The target is aminoacrylate peracid reductase from Pseudomonadota.

Target sequence: MSIVRHESAGILSKAVEHGGLVHLAGIVADDWSQDAKGQTQQILAAIDALLAKCGSSKAKILSAVIWVSDIRYRAAMNEAWTAWADPKNLPARACIEAKLADPRALVEIMVVAAK

Starting antibody Fv, numbered sequentially along each chain: VH: QVQLVQSGAEVKKPGSSVKVSCKASGYTSTGPHIEWVRQAPGQGLEWMGIISLLSGYADYNQRFKGRVTITADESTSTAYMELSSLRSEDTAVYYCARLGYIGKPSEGLWGQGTLVTVSS VL: DIVMTQTPLSLSVTPGQPASISCRSSQSLVSSNGKTYFHWYLQKPGQSPQLLIYEASKRASGVPDRFSGSGSGTDFTLKISRVEAEDVGVYYCMQPRRRTYTFGQGTKLEIK

Modelled complex:
């Protein structure tokens, strides 16, 4: 099977397709001036766009890893997640606290989806 | 309405440390960030670092690595910048600020500045 | 670090005349979201800096319309259509796209 790479720049590709799977890079918001809910909304919109480019959708997400820069952001992140998620097709999910590359980035999400 | 109020001017000897405070009044709890910028007499602006008042996560300009510690006290909405091993070239006005970013600028809010004079 | 280079470093202007200040960045300040991570600040004598223009072209609250910003990518310009006495001070460009965040050297505006 061939590997298909999307939006390759610098040191990564934002999406990689192989073997019936879509691997997304870890995604942070573009606008870090927003709170954790607003940053999560940007991330989820970007995930929707990247999955659609690969012929997938949020209903086909298999797993998600969510990093929050402080665990107290988890509730605000979950507000955006719960409003966005497909309740009939919930992914396996982990949410952990970790320092991100910039203190203004509050949330990062990386998903794997089926095609 | 957010205001940034800094501690008063200080005179320090070479080799000592200084700790400048910055109290954010009118602060909301959602992800507030305080940045530190200094300006030596007759010179331009130099970014020193950033901290989240909520999480205490700080990051620094590499030029100050090992000499600057930025901390926060969430209960008082106060950020602190400590500069150690002071040299005469550290004489400057030290500002705390919410620098403009993108989308919704934080009004470009700056503290009044704290003059730190390092003299022997 | 992204280097921000301002020209001129000093500008002396007759009141009522236009002024123009340029800033060049060593890297593009436009991200994948199409937004430009570039601001102008003014530091009036004896004051803290204040935000003048954000996102290259948007005036901050309370900034008179005689101030305008333009440019994208790496080349940016601040224009004052008619300089007034209250416009004296040092103008700084600044990029918040990548840490370390950096300022230009400053352009001192004086009245002739």

All structures and outcomes here come from computational predictions of the binding interface, not from measurements.

## Mutant 1

Problem: Heavy Tyr101 lies against target Asp31, Trp32, Ser33 and Arg104. What does heavy Y101E do?

Solution: It underperforms the starting design in silico. No reliable complex emerges, perhaps because a broad aromatic contact gives way to a negative charge near target Asp31.

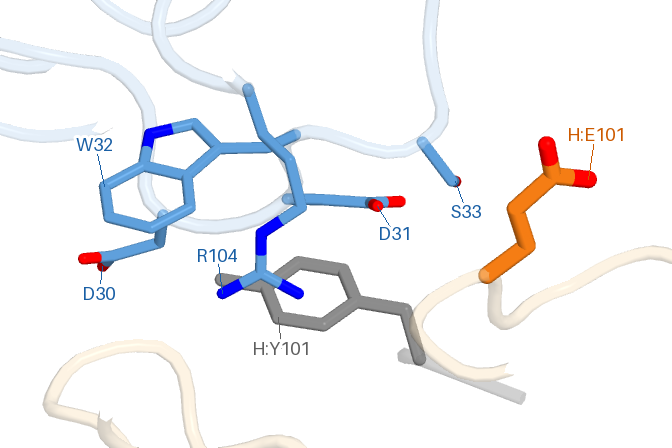
Heavy Y101E near target Asp31, Trp32 and Arg104, with the old side chain gray, the new one orange and target residues blue. Each close-up shows one of several predicted models, with close polar atoms joined by dashes; the description keeps to bonds found in a majority of the models.

## Mutant 2

Problem: Heavy His33 hydrogen-bonds to the backbone of target Pro103, while heavy Tyr101 and Ile102 both contact target Asp31 and Ser33. How does heavy H33W + Y101D + I102S fare?

Solution: Predicted binding is reduced. The antibody cannot be placed with confidence, and no single substitution can be blamed.

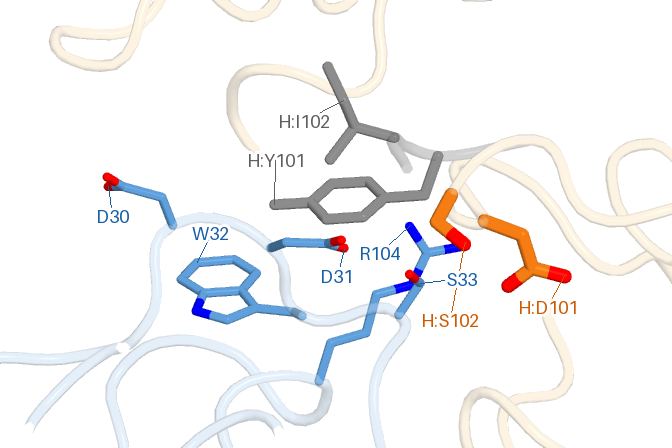
Heavy Y101D + I102S, overlaid on the earlier pose beside target Asp31, Trp32 and Ser33.

## Mutant 3

Problem: Heavy Glu35 forms a salt bridge with target Arg104, heavy Ser55 touches target Asp70, and light Lys35 has no stable partner. What follows from heavy E35D + heavy S55R + light K35F?

Solution: The mutant is inferior by the score. Its binding geometry is uncertain, so the contacts offer no explanation.

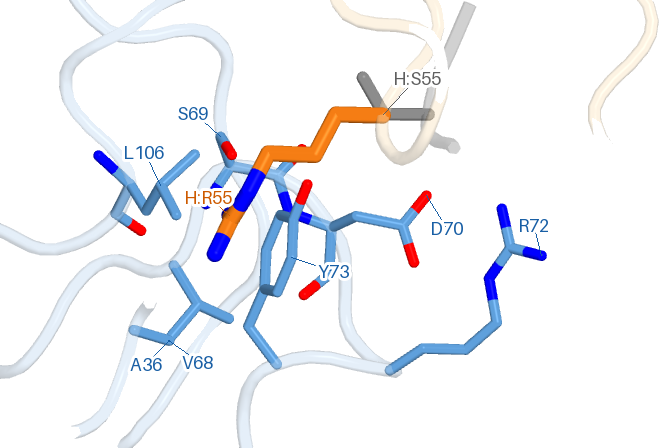
Heavy S55R, overlaid on the earlier pose near target Asp70, Arg72 and Tyr73.

## Mutant 4

Problem: Heavy Ile102 rests against target Asp31, and its backbone hydrogen-bonds to target Ser33. What is the effect of heavy I102P?

Solution: It is predicted to improve binding and becomes the best design so far. The proline only grazes target Ser33, but light Ser32 gains hydrogen bonds to target Asp30. Heavy Glu35 loses its salt bridge, and heavy Asp59 approaches the like-charged target Asp102. Proline may stiffen CDR-H3 and favor a shifted pose worth those costs.

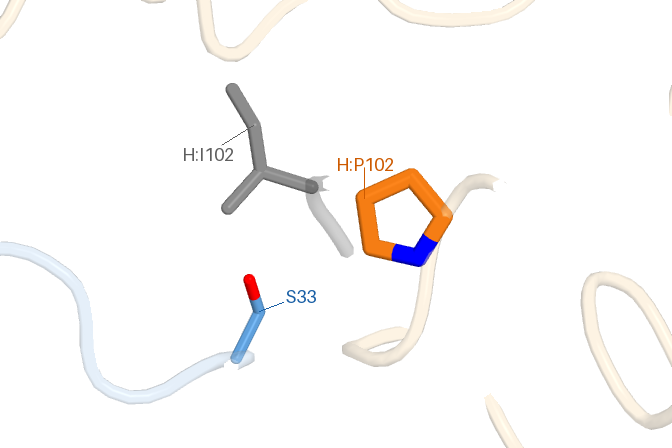
Heavy I102P beside target Ser33, with the old binder overlaid on the new pose.

## Mutant 5

Problem: Heavy Tyr101 now leans only on target Ser33. How does heavy Y101Q compare?

Solution: The modelled interface deteriorates. Glutamine scarcely reaches target Ser33, although heavy Ile50 regains contact with target Pro103. Since a neutral replacement also fares worse, the ring itself may matter, possibly by supporting the loop.

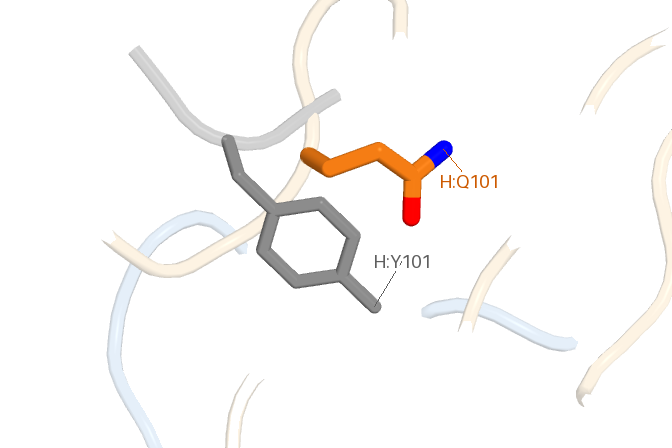
Heavy Y101Q, with the old binder overlaid on the new pose and no target residue close enough to draw.

## Mutant 6

Problem: Heavy Tyr57 lies along target Lys99 to Pro103, hydrogen-bonding to the Leu100 backbone. Heavy Gly100 skims target Ser33, and light Asn33 brushes target Asp30, Asp31 and Gln42. What does heavy Y57M + heavy G100H + light N33T do?

Solution: It outperforms the best design so far in silico, and all three substitutions are carried forward. Methionine gives up the hydrogen bond but also reaches target Ala101. Histidine contacts target Trp32 and Arg104, hydrogen-bonding to the Trp32 backbone, while threonine hydrogen-bonds to target Asp31 and touches Gln42.

Heavy Asp59 gains a salt bridge with target Arg104, as light Lys35 loses one with target Asp31. Filling the space beside glycine plausibly helps, but the contributions cannot be separated.

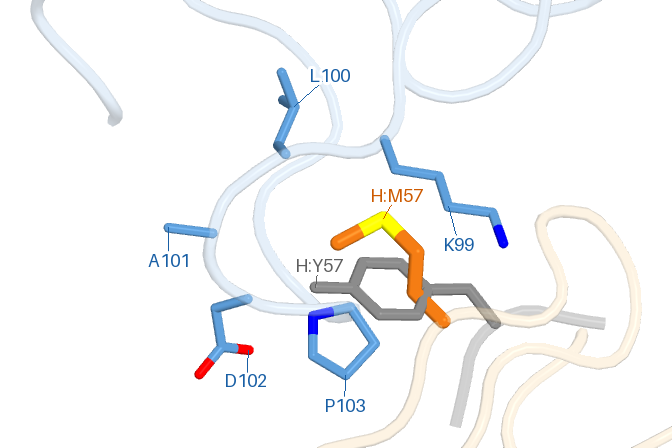
Heavy Y57M along target Lys99 to Pro103.

## Mutant 7

Problem: Heavy Ser52 just reaches target Pro103, light Ser31 contacts target Asp31, and light Tyr101 hydrogen-bonds to target Arg104. What happens with heavy S52T + light S31G + light Y101W?

Solution: Predicted binding is greatly reduced, with no dependable pose. Losing the tyrosine hydroxyl beside target Arg104 is one possible cause among several.

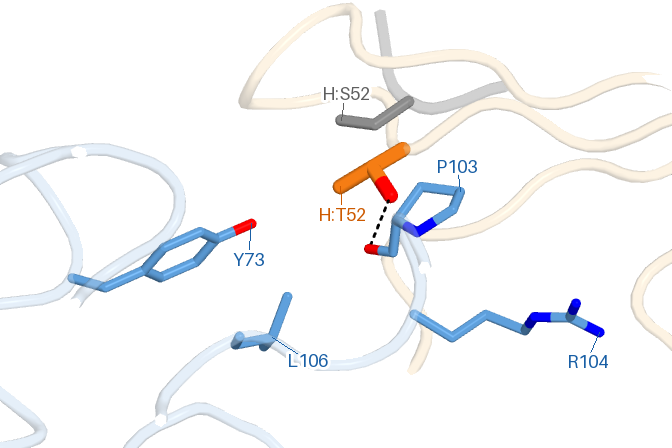
Heavy S52T near target Tyr73, Pro103, Arg104 and Leu106.

## Mutant 8

Problem: Heavy His100 hydrogen-bonds to target Trp32, heavy Pro102 lightly touches the same loop, and light Thr33 hydrogen-bonds to target Asp31. How does heavy H100I + heavy P102H + light T33N fare?

Solution: It is far inferior by the score, and its placement is unresolved. Isoleucine's side chain cannot hydrogen-bond and proline's rigidity is gone, either of which could contribute.

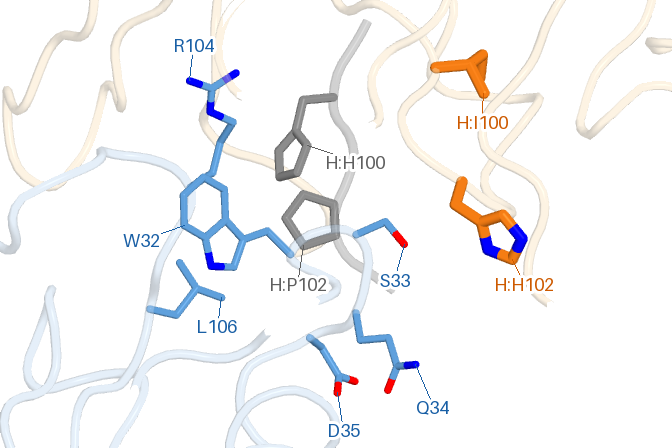
Heavy H100I + P102H, overlaid on the earlier pose near target Trp32, Ser33 and Arg104.

## Mutant 9

Problem: Heavy Ser52 grazes target Pro103, light Ser31 meets target Asp31, and the light Arg99 backbone hydrogen-bonds to target Arg104. What follows from heavy S52T + light S31N + light R99P?

Solution: The combination is predicted to impair binding severely and yields no trustworthy complex. Proline might distort CDR-L3, but the other two positions also change in Mutant 7 and remain suspects.

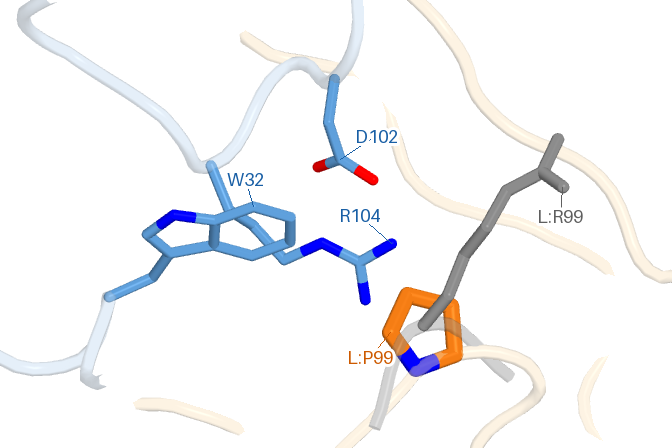
Light R99P, overlaid on the earlier pose near target Trp32, Asp102 and Arg104.

## Mutant 10

Problem: Heavy Ile50 sits against target Arg104. What does heavy I50D do?

Solution: It underperforms by a wide margin in silico, leaving the pose uncertain. An acid beside arginine looks attractive, but this site probably needs nonpolar packing, and burying a carboxylate is costly.

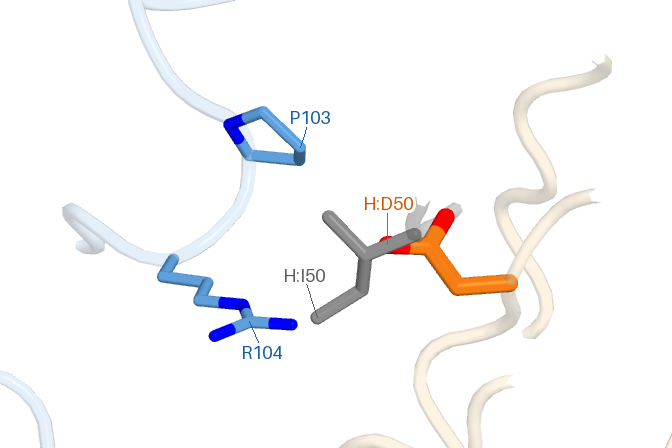
Heavy I50D beside target Pro103 and Arg104.

## Mutant 11

Problem: Heavy Met57 covers target Lys99 to Pro103, heavy His100 contacts target Trp32 and Arg104, and heavy Pro102 skims the target's Trp32 loop. How does heavy M57Y + H100G + P102N compare?

Solution: Predicted binding is reduced. Tyrosine recovers its hydrogen bond to target Leu100, but glycine and asparagine make only faint contact. The heavy Asp59 salt bridge disappears, as does a backbone hydrogen bond between heavy Gly103 and target Ser33. Both arose in Mutant 6, suggesting that they depend on its heavy substitutions, though P102N clouds the comparison.

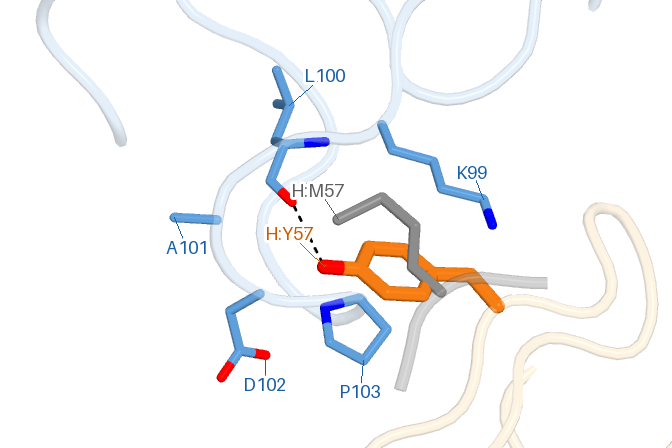
Heavy M57Y along target Lys99 to Pro103.

## Mutant 12

Problem: Heavy Met57 spans target Lys99 to Pro103, heavy His100 hydrogen-bonds to target Trp32, and heavy Tyr101 brushes target Ser33. What happens with heavy M57W + H100L + Y101N?

Solution: The modelled interface deteriorates sharply. Tryptophan reaches only target Lys99 and Pro103, leucine contacts target Ser33 and Arg104 without the Trp32 bond, and asparagine finds no lasting partner. Light Ser32 also loses a hydrogen bond to target Asp30. Hydrophobic bulk seems a poor replacement for the earlier fit, though no one cause is isolated.

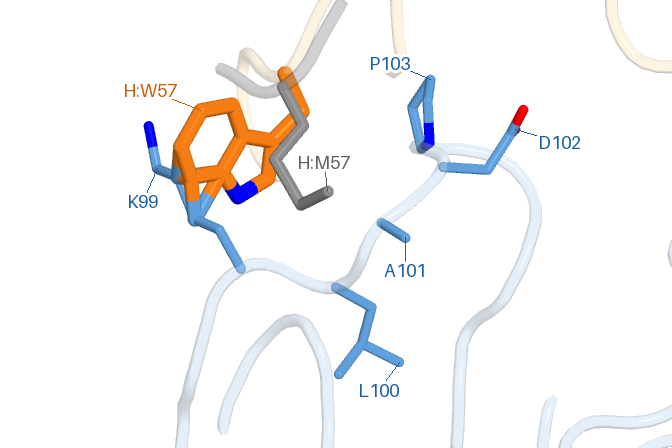
Heavy M57W along target Lys99 to Pro103.

## Mutant 13

Problem: Light Lys35 hydrogen-bonds to target Ser33. What is the effect of light K35Q?

Solution: It is predicted to impair binding. Glutamine hardly touches target Asp31 and Ser33, so lysine's reach and positive charge probably suit this acidic loop better.

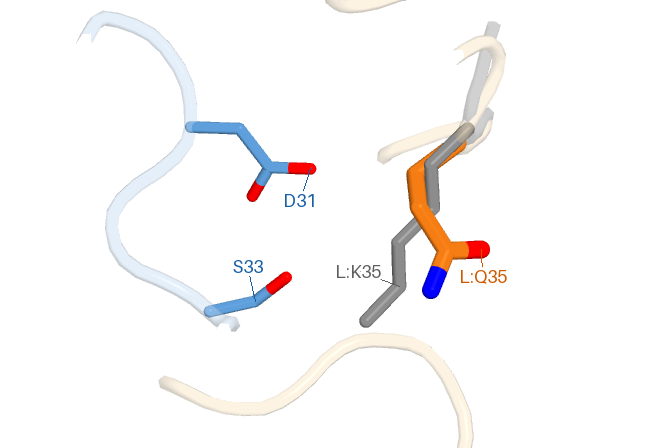
Light K35Q beside target Asp31 and Ser33.

## Mutant 14

Problem: Light Tyr37 lies against target Asp31 and Ser33, hydrogen-bonding to both. How does light Y37H fare?

Solution: It is superior by the score and becomes the best design so far. Histidine touches target Asp31 but makes neither hydrogen bond, and heavy Met57 loses contact with target Ala101. These losses do not explain the gain, though a smaller ring may fit more easily.

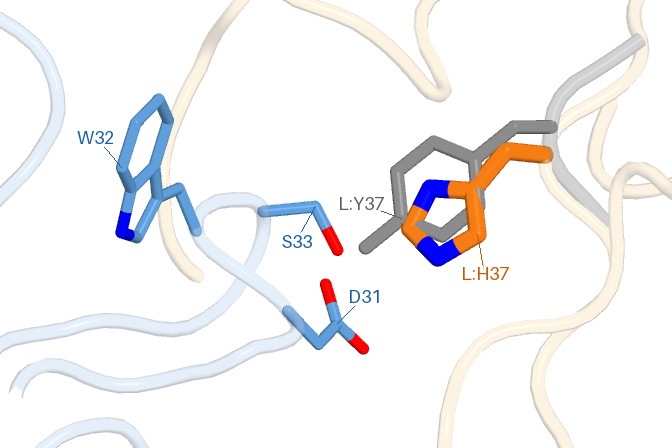
Light Y37H beside target Asp31, Trp32 and Ser33.

## Mutant 15

Problem: Light Arg99 forms a salt bridge with target Asp102 and a backbone hydrogen bond to the nearby, like-charged target Arg104. What does light R99M do?

Solution: Predicted binding is essentially unchanged, and arginine stays. Methionine keeps the backbone bond, and the lost attraction and relieved repulsion may roughly cancel.

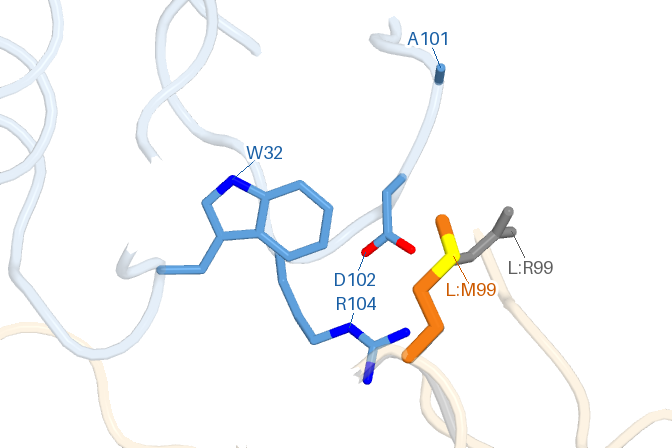
Light R99M near target Trp32, Asp102 and Arg104.

## The final design

The overall best design, Mutant 14, far outperforms the start in silico and has a confidently predicted interface. It carries heavy Y57M + G100H + I102P and light N33T + Y37H.

Final sequence: VH: QVQLVQSGAEVKKPGSSVKVSCKASGYTSTGPHIEWVRQAPGQGLEWMGIISLLSGMADYNQRFKGRVTITADESTSTAYMELSSLRSEDTAVYYCARLHYPGKPSEGLWGQGTLVTVSS VL: DIVMTQTPLSLSVTPGQPASISCRSSQSLVSSTGKTHFHWYLQKPGQSPQLLIYEASKRASGVPDRFSGSGSGTDFTLKISRVEAEDVGVYYCMQPRRRTYTFGQGTKLEIK

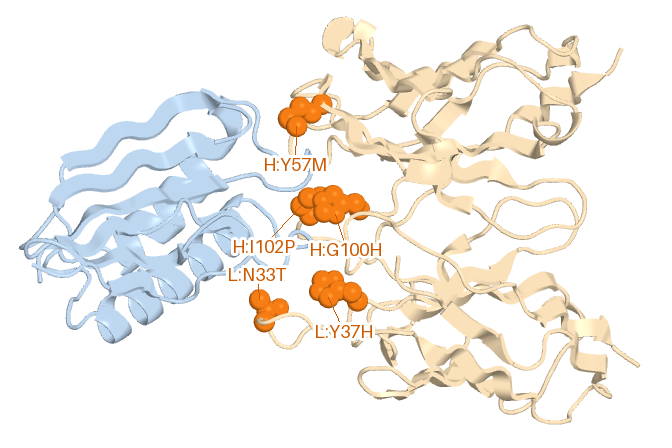
The final complex, with the target pale blue, the binder pale orange and side chains that differ from the start as orange spheres.

## What this target wants

Around target Asp30 to Ser33, the predictions favor compact polar residues (light Ser31, Ser32, Thr33 and His37) backed by positive charges (light Lys35 and Arg97). In the neighboring heavy loop they favor Pro102 and an aromatic Tyr101, despite little direct contact.

Target Arg104 is enclosed by nonpolar heavy Ile50, acidic heavy Asp59 and the rings of heavy His100 and light Tyr101. Flexible heavy Met57 covers target Lys99, Leu100 and Pro103, and heavy His33 hydrogen-bonds to that proline's backbone. Heavy Leu54 rests on target Asp70 and Tyr73, while heavy Glu74 pairs with target Arg72. At light position 99, charge appears dispensable.

The predictions disfavor aspartate at heavy position 50, glutamate or glutamine at heavy position 101, and glutamine at light position 35. Every mutant replacing heavy His100 also underperforms, though always alongside other substitutions.